The binder covers a largely helical face of an HD-GYP domain-containing protein from Pseudomonadota. That surface has a hydrophobic patch where two helices meet, an acidic strip beside it, and a loop at the edge. The binder is a 67-residue minibinder that presents its second and third helices to this face.

Target sequence: MQGVAPLIRAHHERWDGQGFPDGLRGTAIPLGARILAVADAYEDLRNGRIDGQALSPLDARRAVLAGRGSLFDPGVVDAFASLFSTAPPKP

Starting binder: SEIERVFRRGLRALQAAPSIEEAIREAIYFLRELRKILKKNGGGSSPEDTRRLVRFYFRRMLREIFP

In silico complex, binder last:
């Protein structure tokens, strides 16, 4: 159980170490998990949560940006933000 | 199946991504396409059921990328 379980567990970790199960922080969280956390959060917000409305692209983007340095890796968030700076997202 | 085709395409795209930016773009696309298929095949499934299945395939993707 060397590579898979840590990645699945790390998906719920927060960049700032306040997550679970292990409280991993920073680069201890595998890069792939850091990337997918941002993508998952964005799409989840765009498609509506259990209790709410689907957010617009702008509002969903703002919510992801608000987690920079807390929920999400700052570098990954910055790369995410660059997707929307000058060109429309691909379909 | 259609889900498996989307999953394999997403996996290849993420593995081949040359940058974090492109990996994020491919991850977003994968999740969006997966939701389309699950909504179509669900035929009136609840949003919670769709979200649960999306999370299942998302976790499977993590397992395949980082064995």
């Amino acid at each position: 159980m060397q590579g898979v379980a840590p990645l699945i567990r790390a998906h719920h970790e927060r960049w700032d170490g306040q997550g679970f199960p292990d409280g991993l922080r920073g680069t201890a969280i595998p890069l792939g998990a850091r990337i997918l956390a941002v993508a998952d959060a964005y799409e989840d917000l765009r498609n509506g949560r259990i209790d709410g409305q689907a957010l617009s692209p702008l509002d969903a983007r703002r919510a992801v940006l608000a987690g920079r340095g807390s929920l999400f890796d700052p570098g990954v968030v910055d790369a995410f933000a660059s997707l929307f700076s000058t060109a429309p997202p691909k379909p | 199946s259609e889900i498996e085709r989307v999953f394999r395409r997403g996996l290849r795209a993420l593995q081949a991504a040359p940058s974090i930016e492109e990996a994020i773009r491919e991850a977003i696309y994968f999740l969006r396409e997966l939701r389309k298929i699950l909504k179509k095949n669900g035929g009136g499934s609840s949003p919670e059921d769709t979200r649960r299945l999306v999370r299942f395939y998302f976790r499977r993707m993590l397992r395949e990328i980082f064995p």

Every structure and binding change here comes from computation, and none from experiment. Replacements are always in the binder, and each mutant is built on and compared with the working design, the best one so far.

## Mutant 1

I28R, Y29M, R35L and F66M come together. Binder Ile28 sits against target Ala39, Tyr42, Glu43 and Phe80, while Tyr29 has no regular partner. Arg35 pairs with target Asp44, and Phe66 covers target Leu7 and Gly32.

The result is a large predicted loss, with no reliable binding mode. Burying a charge at 28 and removing one at 35 are both plausible causes. The starting binder remains the working design.

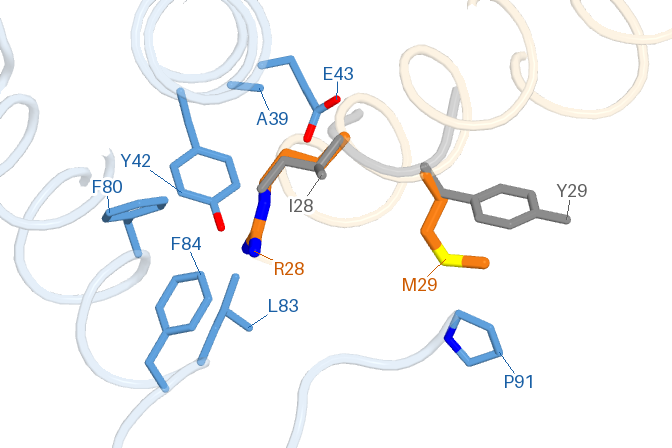
I28R and Y29M, overlaid on the earlier pose near target Ala39, Tyr42 and Phe80, with old side chains gray, new ones orange and target residues blue. In every panel, a dashed line is a polar contact in that particular model; a bond that most other predictions lack is treated as absent in the text.

## Mutant 2

I28L and R35P revisit two of those sites on the second helix. R51I replaces a third-helix arginine lying near the like-charged target Arg49.

Computed binding drops sharply, and the binder cannot be placed with confidence. Proline probably disrupts the helix as well as removing a salt bridge. Nothing is kept.

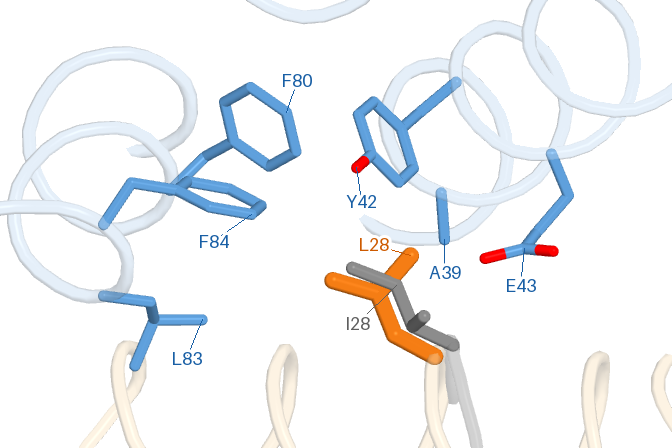
I28L beside target Ala39, Tyr42, Glu43 and Phe80.

## Mutant 3

I20N changes a residue resting on target Ile35, Val76 and Ala79. R32E reverses the charge facing target Glu43, and L62Q alters a contact with target His11 and Leu36.

The predicted effect is negative, and the pose is uncertain. Polar amides at 20 and 62 likely suit their greasy surroundings poorly. The working design stands.

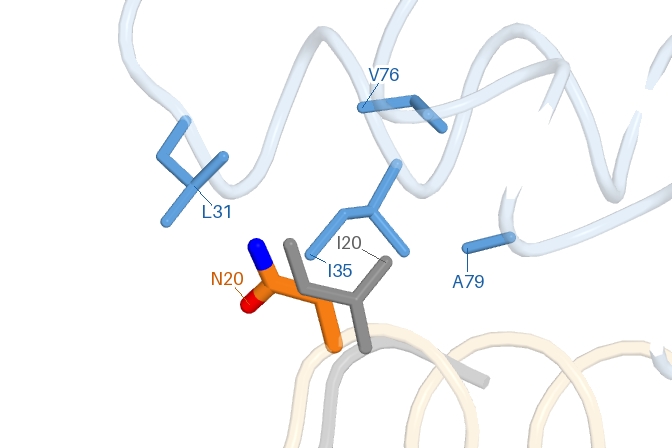
I20N among target Leu31, Ile35, Val76 and Ala79.

## Mutant 4

K39E and R59Q change residues that only graze the target, at Asn47 and at Ile8 and His12 respectively. F66Y adds a hydroxyl to the ring over target Leu7 and Gly32.

Computed binding holds level. Binder Tyr66 lies on target Pro30, Leu31 and Gly32 and hydrogen-bonds to the Gly32 backbone, while Glu39 and Gln59 contribute little contact. The new bond brings no net benefit, and the mutant is set aside.

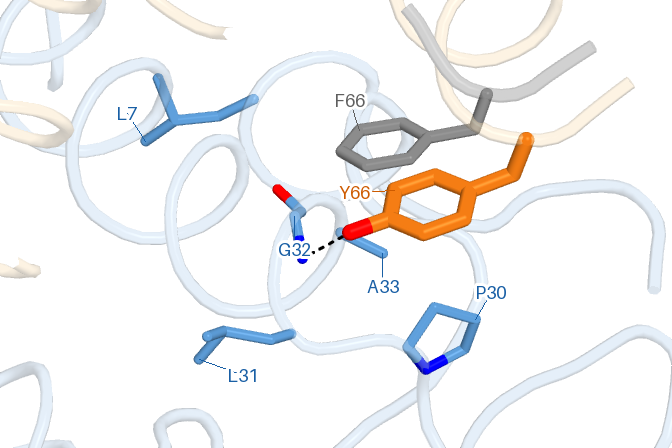
F66Y near target Leu7, Pro30, Leu31 and Gly32.

## Mutant 5

I24M alters the residue nestled among target Val76, Ala79, Phe80 and Leu83. L31R changes one lying over target Ala39, Asp40 and Glu43, and F58I one against target His11, Leu36 and Asp40.

There is no appreciable predicted change. Binder Met24 reaches target Ile35 and Val38, Arg31 pairs with target Asp40 and Asp44, and Ile58 keeps the old partners. Packing lost at binder Ile20 and Arg35 may cancel any benefit. None is carried forward.

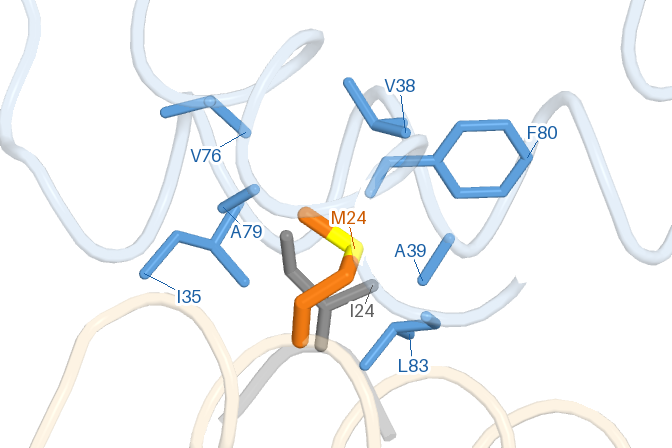
I24M surrounded by target Ile35, Val38, Val76, Phe80 and Leu83.

## Mutant 6

I20L and L31M are conservative swaps, facing the target's Ile35 patch and its Ala39 to Glu43 stretch respectively. R55Y replaces an arginine with no consistent target contact.

This is a predicted gain, and all three enter the working design. Binder Leu20 and Met31 keep the same neighbours, Tyr55 now leans on target His11, and Arg35 adds a salt bridge to target Asp40. Extra aromatic coverage may help, though no replacement is isolated.

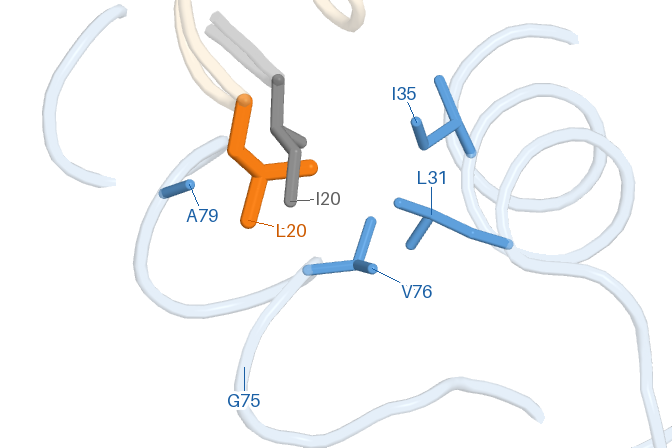
I20L against target Ile35, Val76 and Ala79.

## Mutant 7

R25E, F30L, R32K and R35Q all fall on the second helix. Arg25 rests on target Leu83, and Phe30 skims target Leu36. Arg32 pairs with target Glu43, and Arg35 with target Asp40 and Asp44.

Computed binding goes far down, leaving no dependable pose. Withdrawing positive charge from the helix facing the acidic strip is a likely cause. The mutant is discarded.

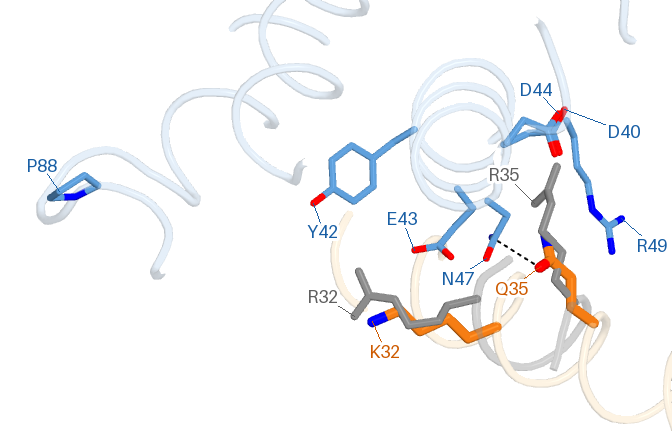
R35Q and R32K near target Asp40, Glu43, Asp44 and Asn47.

## Mutant 8

Y29I changes a residue without a steady partner, and R32H one paired with target Glu43. R51W replaces an arginine now bridging to target Asp44, and Y55D the ring on target His11.

A predicted loss follows, and the binder shifts. Its His32 hydrogen-bonds to target Glu43 and Trp51 takes over target His11, but Asp55 holds nothing. Trading a cation for an anion near the acidic strip probably hurts. The working design is unchanged.

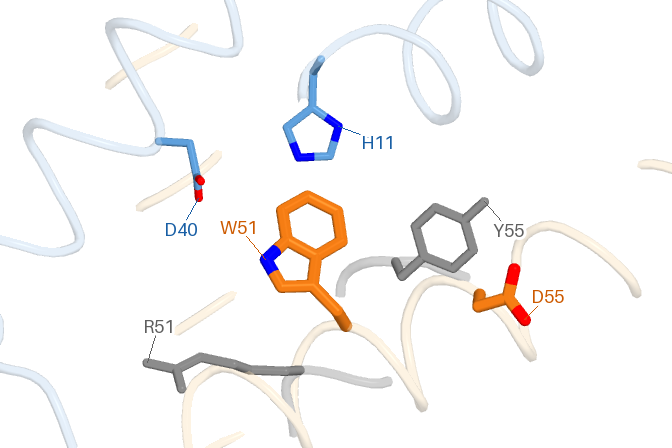
R51W and Y55D near target His11 and Asp40, with the old binder overlaid on the new pose.

## Mutant 9

Here the replacements are E21R, A27L, E33R and F58A. Glu21 touches target Ala79, Ala27 brushes target Ile35, Leu36 and Ala39, and Glu33 has no regular contact. Phe58 covers target His12, Leu36, Ala37 and Asp40.

Computed binding goes up, and this becomes the working design. Binder Arg21 hydrogen-bonds to target Ser82, including its backbone, and Leu27 meets target Ala39. The pose shifts, bringing binder Tyr55 onto target Leu36 and Asp40, and Arg59 onto Leu36. The small Ala58 may make room for this, but the credit belongs to the set.

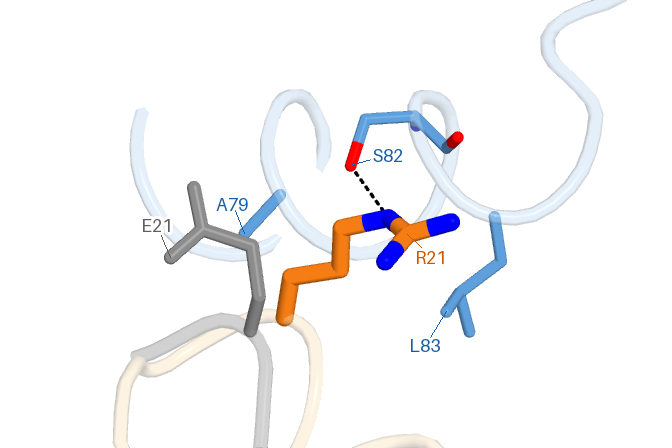
E21R beside target Ala79, Ser82 and Leu83.

## Mutant 10

R32E again reverses the charge paired with target Glu43. R59N changes a residue on target Leu36, and L62M one on target Gly32, Ile35 and Leu36.

The predicted effect is neutral. Binder Glu32 loses the salt bridge, Asn59 hydrogen-bonds to the backbone of target Ile8, and Met62 keeps the leucine's contacts. The bridge from 32 seems dispensable, or at least can be compensated. These are not adopted.

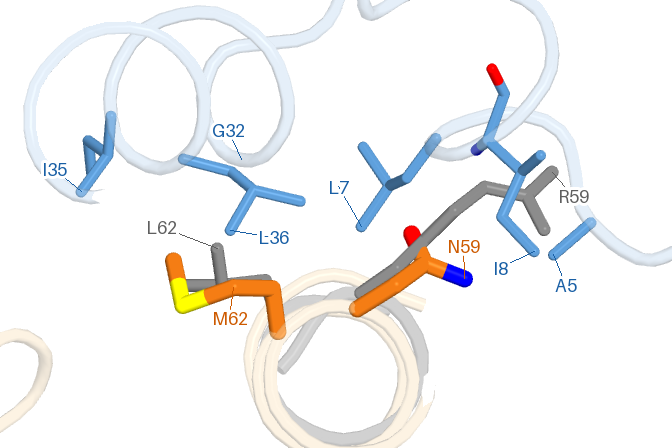
L62M and R59N near target Leu7, Ile8, Gly32, Ile35 and Leu36.

## Mutant 11

R51D flips the charge paired with target Asp44. L62N and F66M alter neighbours that both cover target Gly32 and Ile35.

The predicted loss is severe, and no trustworthy complex emerges. An aspartate would likely repel target Asp44, and an asparagine would cover the hydrophobic patch poorly. All three are dropped.

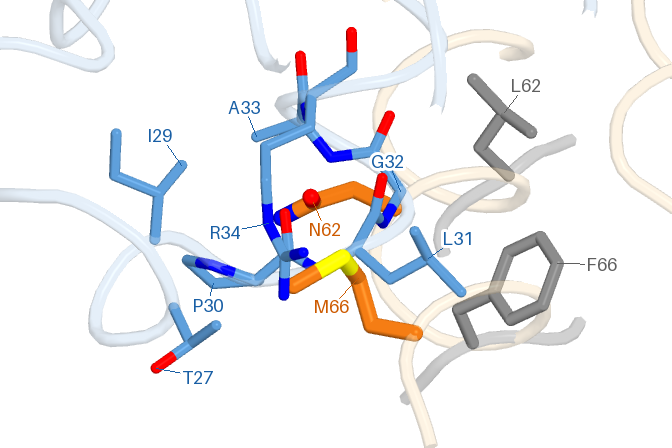
L62N and F66M, overlaid on the earlier pose near target Pro30, Leu31 and Gly32.

## Mutant 12

R52E and I65V change residues with no steady hold on the target. L62M returns to the site over target Gly32, Ile35 and Leu36.

The predicted effect is positive, so the working design takes all three. Binder Glu52 forms a salt bridge with target Arg9, Met62 covers target Gly32 and Ile35, and Val65 stays out of contact. Since L62M also appeared in a neutral mutant, the new charge pair is the likeliest contributor.

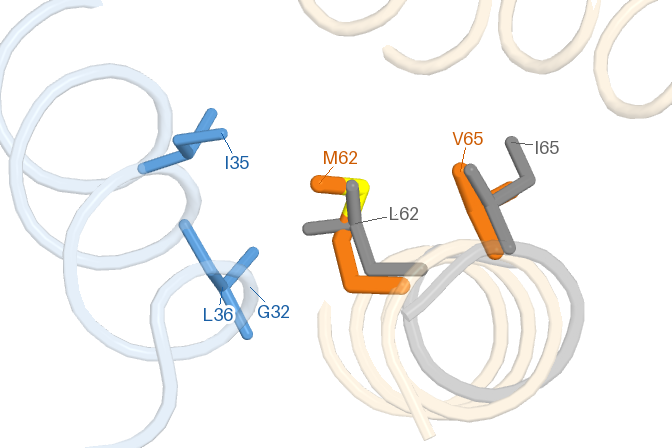
L62M and I65V, with target Gly32, Ile35 and Leu36.

## Mutant 13

R21F, R32H and R51Y replace the arginines bonded to target Ser82, Glu43 and Asp44, respectively. Y55H changes the ring on target Arg9, Leu36 and Asp40.

Computed binding falls steeply. Binder Phe21 still packs but loses the hydrogen bonds, and His32 scarcely reaches the target. Tyr51 and His55 both hydrogen-bond to target Asp44, which apparently cannot make up for the lost charge and packing. The working design stays.

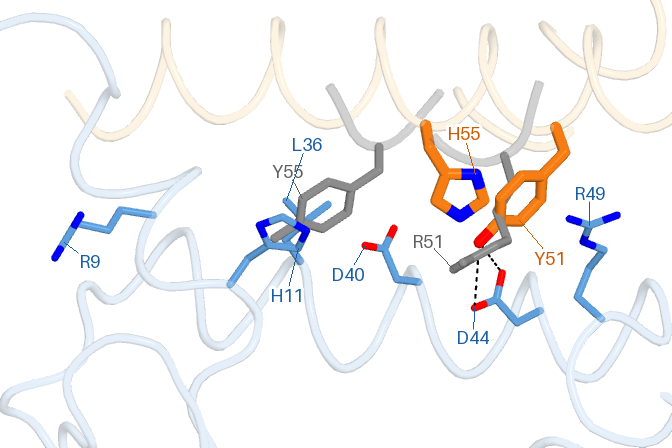
Y55H and R51Y near target Arg9, Leu36, Asp40 and Asp44.

## Mutant 14

L20F enlarges the residue on target Ile35, Val76 and Ala79. R32N removes the arginine paired with target Glu43, and E48V changes a residue touching target Ile50.

This comes out as a predicted loss. Binder Phe20 leaves its patch for target Leu31, suggesting the ring does not fit, while Asn32 and Val48 make little or no contact. The mutant is not retained.

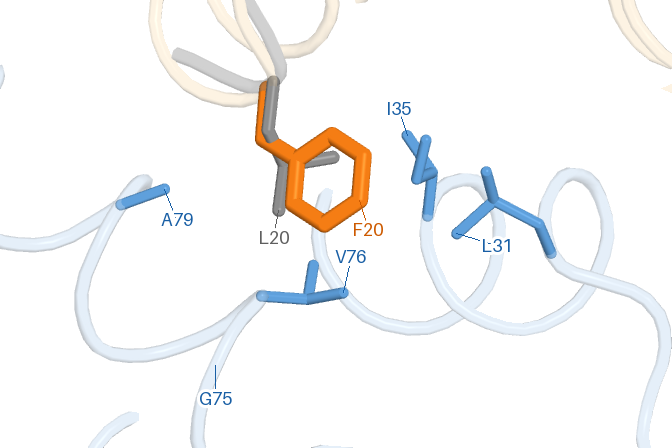
L20F with target Leu31, Ile35, Val76 and Ala79.

## Mutant 15

K39R, N41E and S45A lie at the end of the second helix and in the following loop, where none of the old residues regularly meets the target.

Computed binding is essentially unmoved. Only binder Arg39 comes close, grazing target Asn47, so this corner probably matters little. The working design carries on unaltered.

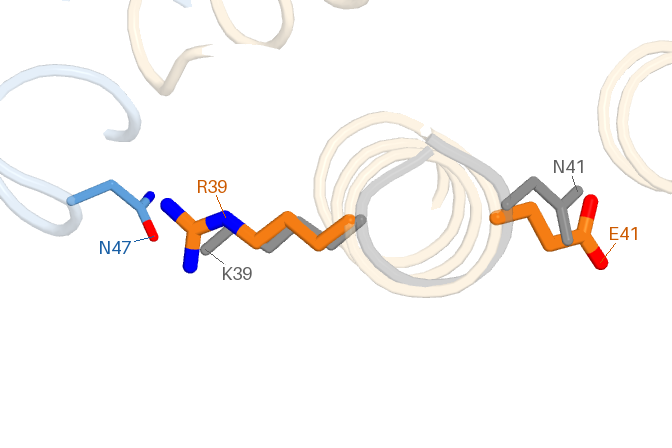
K39R and N41E, with target Asn47.

## Mutant 16

I24V shortens the side chain among target Val76, Ala79, Phe80 and Leu83. R51H changes the partner of target Asp44, and M62I the residue over target Gly32 and Ile35.

No clear predicted gain or loss results. Binder Val24 retains only target Phe80, His51 rests on target Asn47 and Arg49 without a salt bridge, and Ile62 matches the methionine. The contacts do not explain why this costs so little. The mutant is passed over.

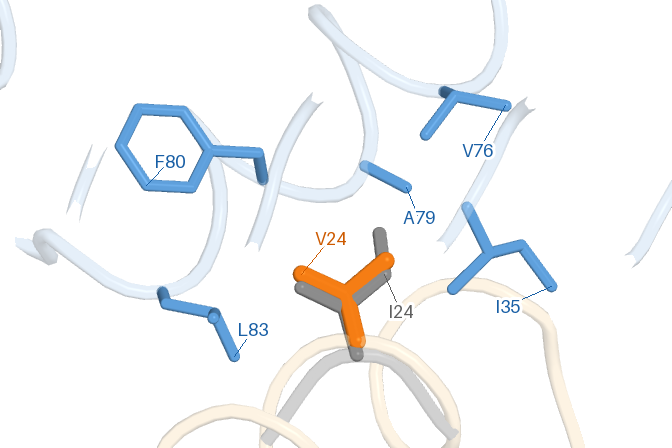
I24V facing target Val76, Ala79, Phe80 and Leu83.

## Mutant 17

I28L changes the residue on target Ala39, Glu43 and Phe80, and R35F the arginine now paired with target Glu43. E48F sits by target Ile50, and F66I over target Leu31, Gly32 and Ile35.

Computed binding goes down. Binder Leu28 and Phe48 preserve the old contacts, but Phe35 cannot form the salt bridge and Ile66 no longer reaches target Ile35. Either could account for the decline, and nothing is kept.

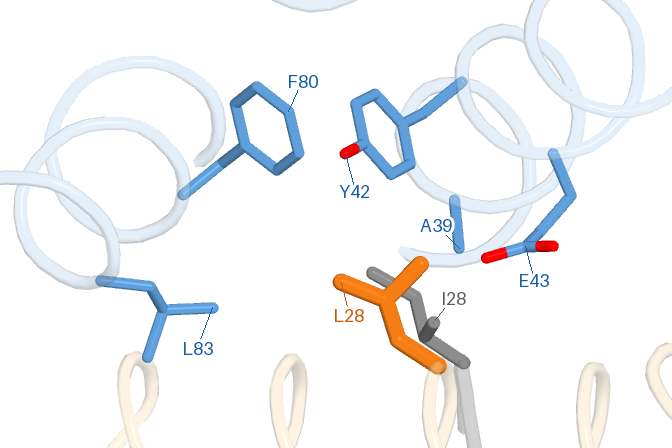
I28L against target Ala39, Tyr42, Glu43 and Phe80.

## Mutant 18

I24F introduces a ring into the hollow by target Val76 and Phe80. R35P replaces the partner of target Glu43, and F66L the ring over target Leu31, Gly32 and Ile35.

The predicted effect is strongly negative, with no convincing pose. The helical proline is a prime suspect, and crowding at 24 may add to it. The working design is retained.

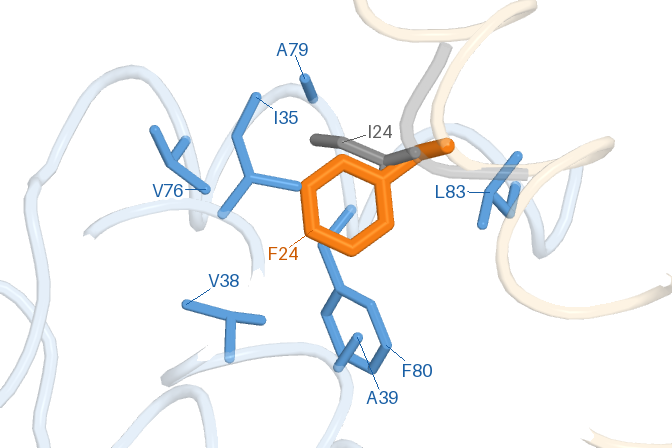
I24F among target Ile35, Val76, Phe80 and Leu83.

## Mutant 19

I24Q puts an amide in the same hollow. R51L and E52L replace the residues paired with target Asp44 and Arg9, respectively.

A large predicted loss results, and the binder's placement is unresolved. Burying a polar group while deleting neighbouring salt bridges is probably too costly. These replacements are left behind.

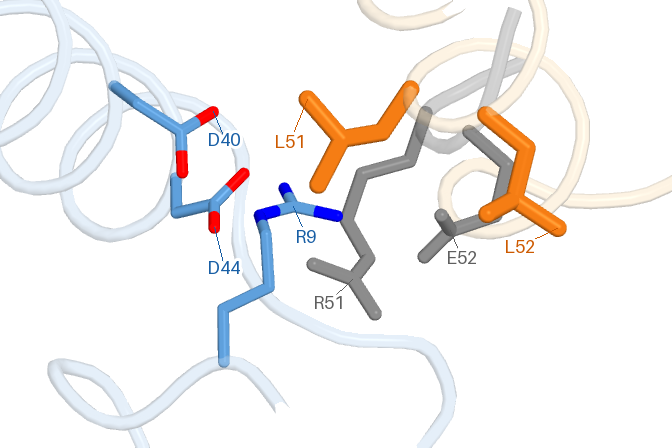
R51L and E52L, overlaid on the earlier pose near target Arg9, Asp40 and Asp44.

## What this target wants

The best design is mutant 12, which carries I20L, E21R, A27L, L31M, E33R, R52E, R55Y, F58A, L62M and I65V. Its modelled interface is confident, and its predicted binding is far better than the starting binder's.

Final binder: SEIERVFRRGLRALQAAPSLREAIRELIYFMRRLRKILKKNGGGSSPEDTRELVYFYARRMMREVFP

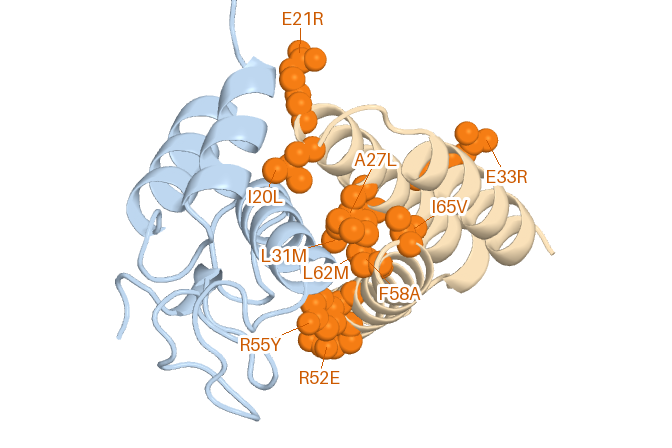
The whole final complex, with the target pale blue, the binder pale orange and side chains that differ from the start as orange spheres.

Replacements always came in groups, so single-position preferences are inferences. The predictions favor medium-sized hydrophobic side chains at binder positions 20, 24, 27, 28, 31 and 62, covering target Ile35, Leu36, Ala39, Val76 and Phe80. They also favor aromatic rings at binder 55, over target Leu36 and Asp40, and at 66, by target Gly32. Position 58 can be small.

Around that core, the predictions favor complementary polar groups: binder Arg35 toward the acidic strip, Arg21 toward target Ser82, and Glu52 toward target Arg9. Every mutant lacking Arg35 shows a predicted loss. Binder Arg32 and Arg51 also pair with the strip, but each is replaced in one mutant without net cost.

The choices to avoid, on these predictions, are polar amides at binder 20, 24 or 62, bulky rings at 20 or 24, a buried charge at 28, aspartate at 51 or 55, and proline within the second helix.